# Shaping a nanobody against a DUF1318 protein

The target is a DUF1318 domain-containing protein from Rhodospirillaceae. Its site is mostly helical, mixing hydrophobic side chains with polar and charged ones.

Target sequence: MTPTPPTATAHRPGLRRAMLALMAGPVLALSLAAGTAPAAAQSLDQLRANGQVCERPDGLLHVLSGGPGVQQTVDQINQQRLSTYQQVARDTNTKIEQVRIISGEKLRAKYGGCP

Starting nanobody: DVQLVESGGGLVQPGGSLRLSCAASGDYDTILYVGWYRQAPGKQRELVATILPGDTPNYADSVKGRFTISRDNAKNTVYLQMNSLRPEDTAVYYCNAKDGLQRIGIKNYWGQGTLVTVSS

Predicted starting complex, target first:
């Protein structure tokens, strides 16, 4: 008695086919969309790999290059870092300034400081 | 991600000692601090001790002078030396690490816990 019946029902939608672009909109606004695509949120790993950020001594990121989307991402990260530093300061009975300096030293040692 | 594994719990008589270990693996380098928490049956989890980079410790009042937190960075391990144990120290002890430096949001990592029982 063979124990393993092969069930190969993997339905592969060949999909090709010709997609009928029924986009017959006479919308003149169509010419615009090209420049309005929202910038994809970049992860911090991507910003570091691209050389777009660096670590400040005070535990916050600094933008080296990139447009408003990069700045917005960095601002969000810095806001979260500050909230984390506040919680750590409370939990450890340490002034937030010391928590920030300690954190900046650790981050700069791992990821490199700002020029 | 980071994984935390506690060990070193057990049964001990009042006045005895235990040393708990919290071994970390994975992407530990961005962890800002490590803390020990404990939860006795029917009670809320409470902070016991914390340690910052550079080995700055802090303790809950109920354990000051009896417990010592320390770190071995070569092993990515945090220790809790518990001396002069009392029945009130009976609890499951949890290791916690916080990472809010890499991501939007605070990421908490918890171990599975290790049971400490202090009784005659």
């Amino acid at each position: 008695m063979t124990p393993t019946p092969p069930t190969a029902t993997a339905h592969r939608p060949g999909l090709r086919r010709a997609m009928l672009a029924l986009m017959a909109g006479p919308v003149l606004a169509l010419s615009l969309a090209a420049g309005t695509a929202p910038a994809a949120a970049q992860s911090l790993d991507q910003l570091r790999a691209n050389g777009q950020v660096c670590e400040r001594p005070d535990g916050l990121l600094h933008v080296l290059s990139g447009g408003p989307g990069v700045q917005q991402t960095v601002d969000q990260i810095n806001q979260q870092r500050l909230s984390t530093y506040q919680q750590v300061a409370r939990d450890t009975n340490t002034k937030i300034e010391q928590v920030r300096i300690i954190s900046g030293e650790k981050l700069r040692a791992k990821y490199g400081g700002c020029p | 991600d980071v994984q935390l594994v506690e060990s070193g719990g057990g049964l001990v008589q009042p006045g005895g000692s235990l040393r708990l270990s919290c071994a970390a693996s994975g992407d530990y380098d961005t962890i800002l601090y490590v803390g020990w928490y404990r939860q006795a049956p029917g009670k809320q989890r409470e902070l016991v001790a914390t340690i910052l980079p550079g080995d700055t410790p802090n303790y809950a009042d109920s354990v000051k002078g009896r417990f010592t937190i320390s770190r071995d960075n070569a092993k990515n391990t945090v220790y809790l030396q518990m001396n002069s144990l009392r029945p009130e120290d009976t609890a499951v002890y949890y290791c916690n690490a916080k990472d809010g430096l890499q991501r939007i949001g605070i990421k908490n990592y918890w171990g599975q816990g290790t049971l400490v029982t202090v009784s005659s």

All structures and binding outcomes here are computed, with nothing measured in a laboratory. Numbering runs sequentially along each chain and follows no antibody scheme. Each trial is made from, and compared with, the parent sequence, meaning the best design so far.

## The CDR loops around target V88 to K110

Should P53K+N58A be a priority to make, given that in CDR2 P53 rests on target I102 and N58 on target T92? No, predicted binding falls. The variant has no reliable modelled placement, so contacts cannot explain the loss, and neither change can be singled out.

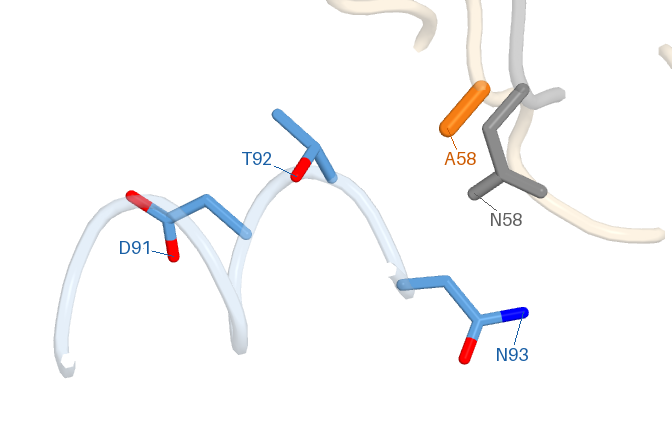
N58A beside target D91, T92 and N93, with the old side chain gray, the new one orange and target residues blue. The close-ups each come from a single predicted structure, whose polar contacts are dashed; the text goes by what most predictions agree on, which may be fewer bonds.

Would the binder do better or worse after T30V+N58Q, where T30 in CDR1 grazes target K106, K110 and Y111, and N58 meets target T92? Worse, by prediction, and the new contacts are uncertain. Both trials replacing N58 lose ground, which hints that asparagine is useful there, but neither isolates it.

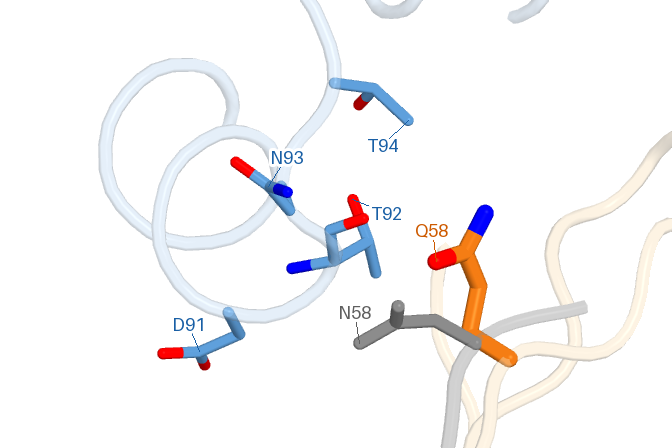
N58Q near target D91, T92, N93 and T94.

In CDR1, D29 forms a salt bridge with target K110 and a backbone hydrogen bond to target K106, while K98 in CDR3 brushes target Q87 and D91. Is D29F+K98R likely to harm binding? Yes, harm is predicted. No dependable structure emerges. Removing the negative charge beside a lysine is a plausible cause, although K98R may contribute.

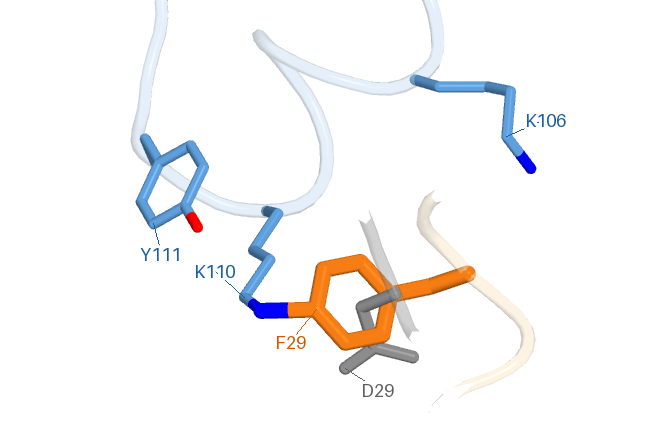
D29F near target K106, K110 and Y111.

Which way does binding move with L32V, at a CDR1 residue lying against target V88? Downward, in the prediction. The binder's placement is uncertain, but the shorter valine may fail to reach the hydrophobic surface that leucine covers.

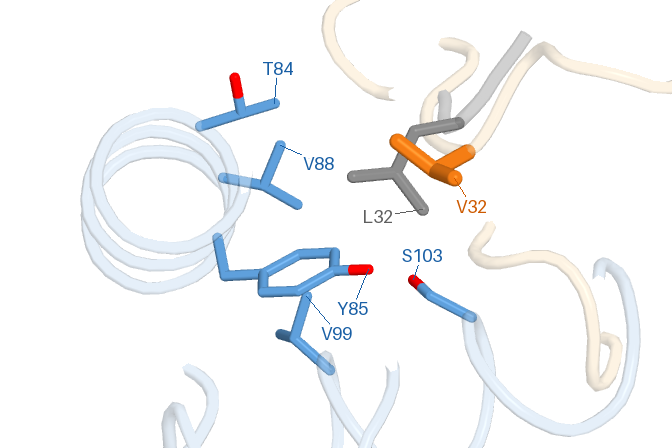
L32V among target T84, Y85, V88, V99 and S103.

## The target helix from Q98 to Y111

Does G54D deserve priority, when G54 in CDR2 has no consistent contact with the target? Yes, predicted binding rises sharply, and the change enters the parent sequence. D54 hydrogen-bonds to target Q98 and lies against target I102. The gain probably comes from placing a short hydrogen-bond acceptor where glycine offers no side chain.

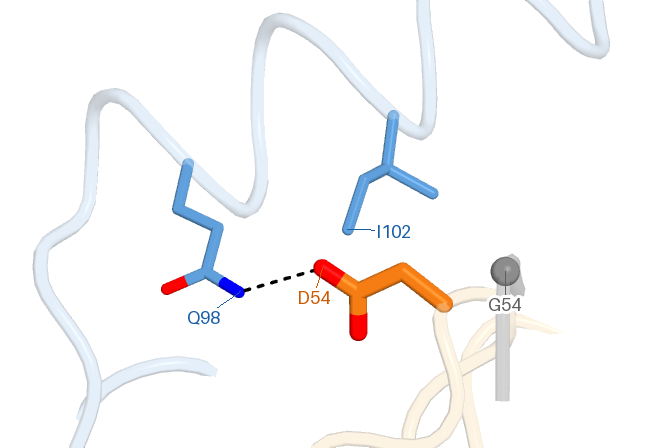
G54D with target Q98 and I102.

Would binding be better or worse after T30L, given that T30 only skims target K106 and K110? Better, as computed, and the change is kept. L30 settles against target K106, L107, K110 and Y111. Lysines have long hydrocarbon stems beneath their charged tips, so this patch probably welcomes a hydrophobic side chain with enough reach. The earlier valine is shorter, but its pairing with N58Q clouds the comparison.

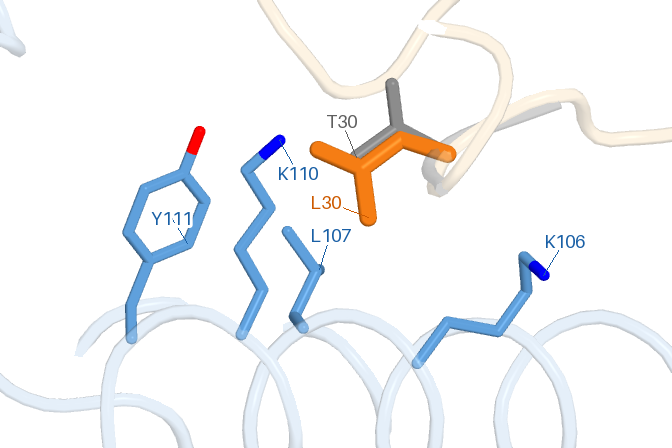
T30L with target K106, L107, K110 and Y111.

## CDR3 and the surface around target R81

Is P53A+L101T likely to be harmful, with P53 touching target I102 and K106, and L101 in CDR3 touching target Y85, S103 and L107? No, it is predicted to help, and both changes carry forward. A53 keeps only light contact, while T101 lies against target R81 and Y85 and makes a backbone hydrogen bond to that arginine.

Elsewhere, binder L32 gains target Y85 and S103, and framework L47 reaches target D91, while binder I104 and I106 ease off target Q80 and T84, respectively. The smaller residues may let the interface reseat, though neither earns the credit alone.

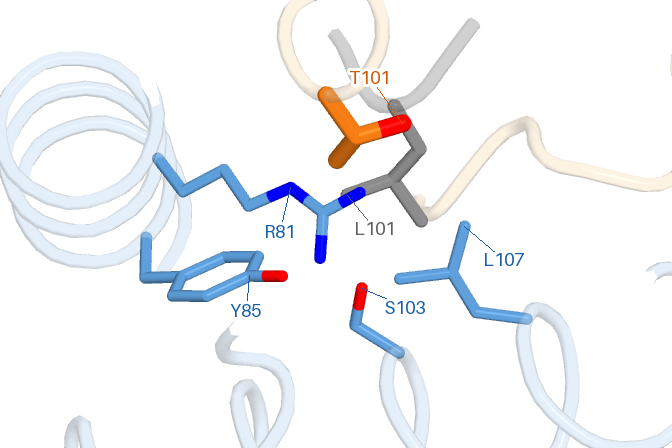
L101T among target R81, Y85, S103 and L107.

In which direction does G100F move binding, given that G100 makes a backbone hydrogen bond to target T84? Steeply downward, by prediction. The ring touches target R81, T84, Y85 and L107, but the hydrogen bond disappears, and contacts shift in CDR1 and CDR2. Glycine probably permits a close backbone approach that added packing cannot replace.

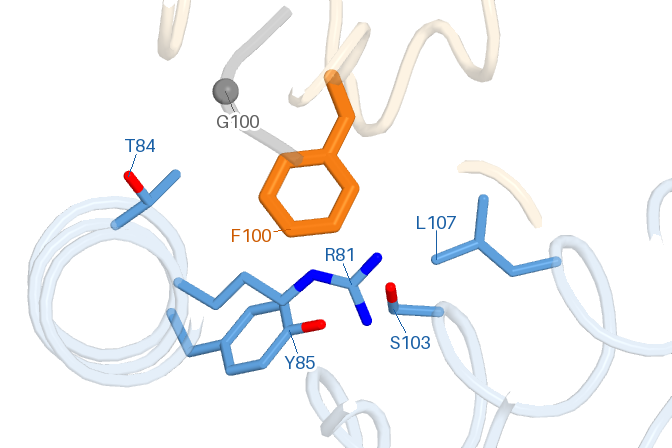
G100F among target R81, T84, Y85, S103 and L107.

Should G100F+I104R be prioritized, replacing both that glycine at target T84 and I104, which leans on target Q76? No, expected binding falls. F100 meets target R81 and Y85, R104 merely grazes target Q80, and binder positions 100 and 101 both lose their backbone hydrogen bonds. The ring is a likely culprit, given its effect alone.

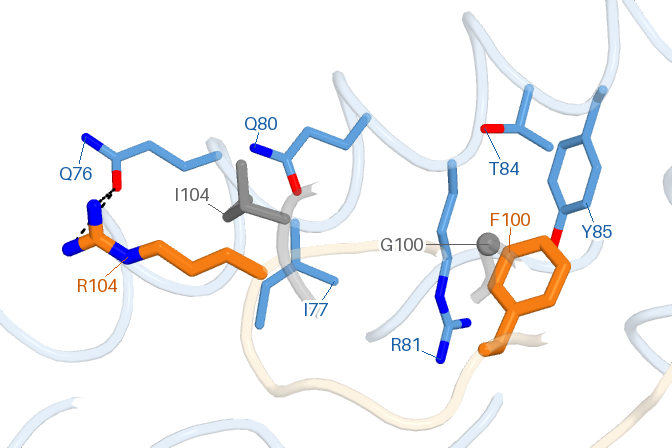
G100F+I104R with target Q76, I77, Q80, R81, T84 and Y85.

Would the binder fare better or worse with G100Y, at the same contact with target T84? Far worse, according to the model. Y100 touches the same residues as the lone phenylalanine and adds a hydrogen bond to target S103. However, the bond to target T84 is lost, as is binder D29's salt bridge to target K110. A hydroxyl apparently cannot compensate for the bulk.

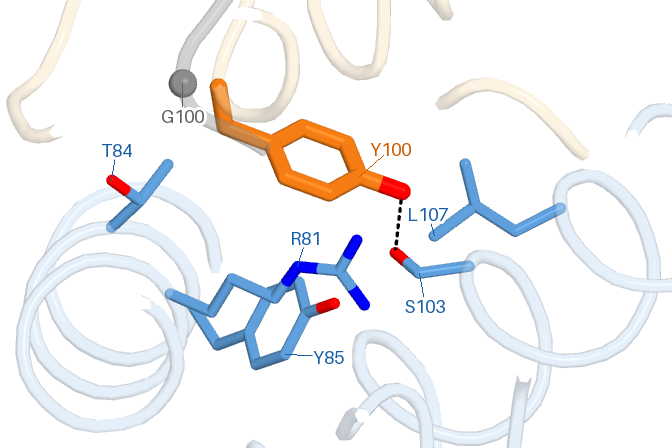
G100Y among target R81, T84, Y85, S103 and L107.

## CDR2 and CDR3 along the target helices

Is A53S likely to hurt, where A53 lightly touches target I102 and K106? No, it is predicted to be neutral, and the parent sequence keeps alanine. Serine makes the same faint contacts, suggesting that its hydroxyl finds no useful partner.

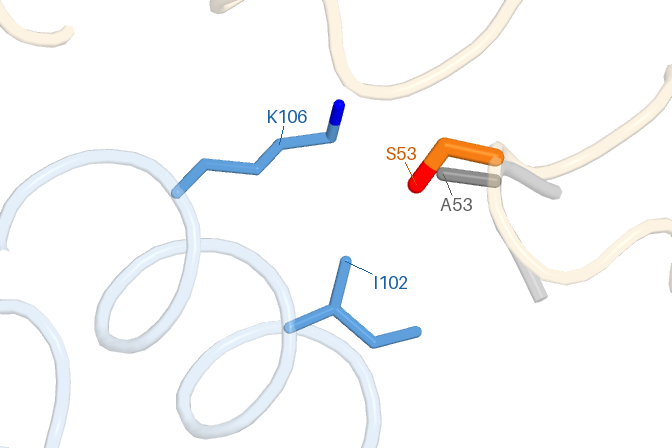
A53S beside target I102 and K106.

Where does binding go with G100F+R103Y, when G100 bonds to target T84 and R103 just reaches target Q80? Downward, as modelled. Y103 lies against target A41 and L44, but F100 hardly meets target T84, and binder T101 loses its bond to target R81. A ring at position 100 again seems to unsettle the loop, and the separate effect of R103Y is unknown.

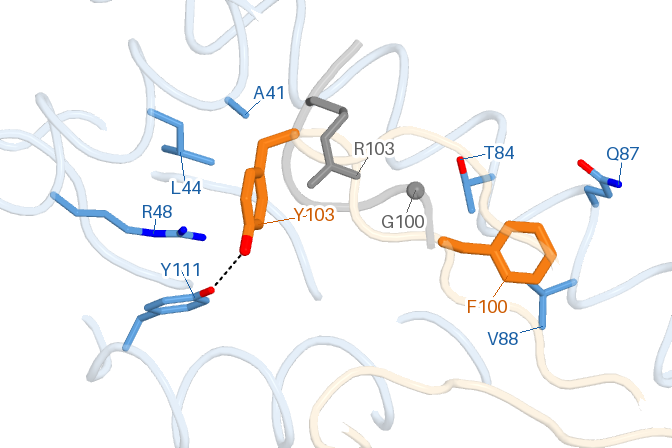
G100F+R103Y with target residues including A41, L44, R48 and T84.

Is G105N worth prioritizing, given the backbone hydrogen bond from G105 to target Q80? No, predicted binding drops. That bond survives and binder I106 gains target T84, but other CDR3 contacts go: T101's packing against target R81, Q102's bond to target R48, and I104's contact with target Q76. Adding a side chain may reshape the loop.

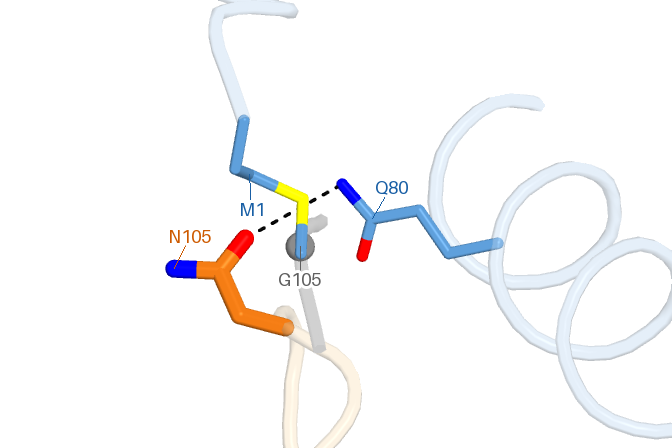
G105N with target M1 and Q80.

T50 in CDR2 sits against target D91 and T92 and hydrogen-bonds to the backbone of D91. Would T50Y bind better or worse? Much worse, by prediction. Tyrosine touches both residues but bonds to the backbone of target T92 instead. Binder L32 loses its packing against target V88, as do binder Y33 and L47 against target D91, so the large ring may push its neighbours off the helix.

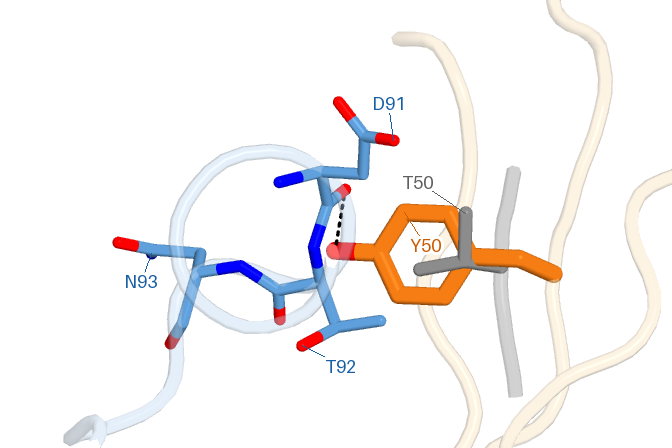
T50Y beside target D91, T92 and N93.

Is T101R+I106L likely to be damaging, where T101 engages target R81 and Y85, and I106 skims target Q80, T84 and Q87? Yes, a large loss is predicted. L106 rests on target T84, but R101 finds no stable partner, and binder T50 loses its hold on target D91. A long, positive side chain may fit poorly beside target R81, although this trial does not separate the changes.

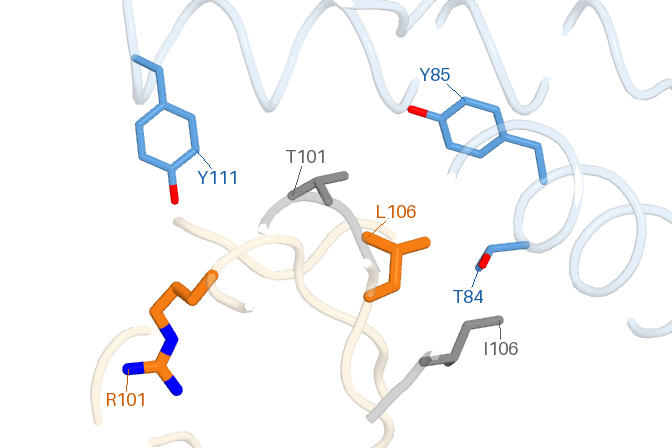
T101R+I106L near target T84, Y85 and Y111, with the old binder overlaid on the new pose.

Which way does I104Y shift binding, with I104 lying against target Q76? Downward, in the computation. Y104 only brushes target Q80, and although binder I106 gains target T84, some packing against target Q87 and D91 is lost. Neither tyrosine nor arginine keeps the contact with target Q76, so a compact aliphatic side chain may fit better.

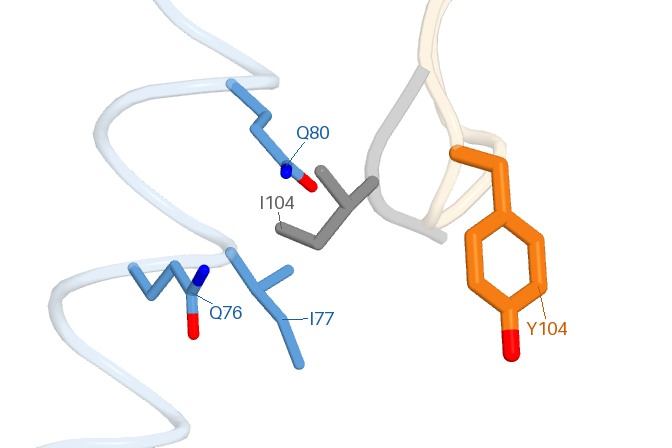
I104Y near target Q76, I77 and Q80.

## The whole interface

The best design carries T30L+P53A+G54D+L101T. It is predicted to bind far better than the starting nanobody, with moderate confidence in its modelled interface.

Final sequence: DVQLVESGGGLVQPGGSLRLSCAASGDYDLILYVGWYRQAPGKQRELVATILADDTPNYADSVKGRFTISRDNAKNTVYLQMNSLRPEDTAVYYCNAKDGTQRIGIKNYWGQGTLVTVSS

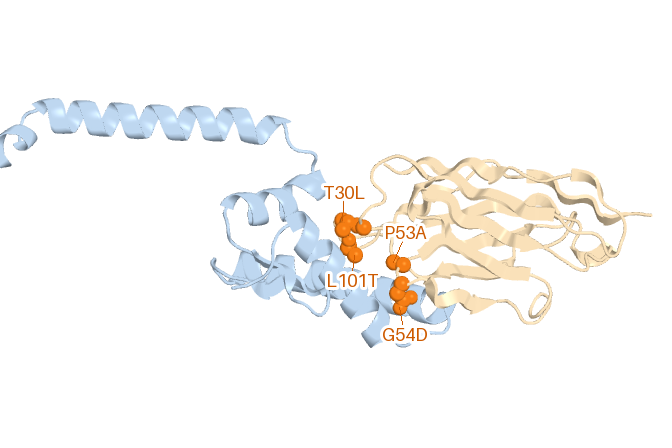
The final complex, with the target pale blue, the binder pale orange and side chains that differ from the start as orange spheres.

What does this target want from a binder? Along its Q98 to Y111 helix, the predictions favor a short hydrogen-bond acceptor at binder position 54 and leucine at 30, the two gains shown by single changes. They also support keeping binder L32 for its hydrophobic reach and, less directly, acidic D29 opposite target K110. Around target D91 and T92, the modelled interface rests on the binder's aromatic Y33, hydrophobic L52, small polar T50 and amide-bearing N58.

In CDR3, the predictions favor glycine at 100 and 105, where the backbone bonds to the target, and isoleucine at 104. Threonine at 101 is favored together with alanine at 53 in CDR2, where serine does about as well. They argue against aromatic rings at binder positions 50, 100 and 104, and more tentatively against arginine at 101. Here, a larger side chain tends to help predicted binding where it fills open space, and to hurt where it displaces existing contacts.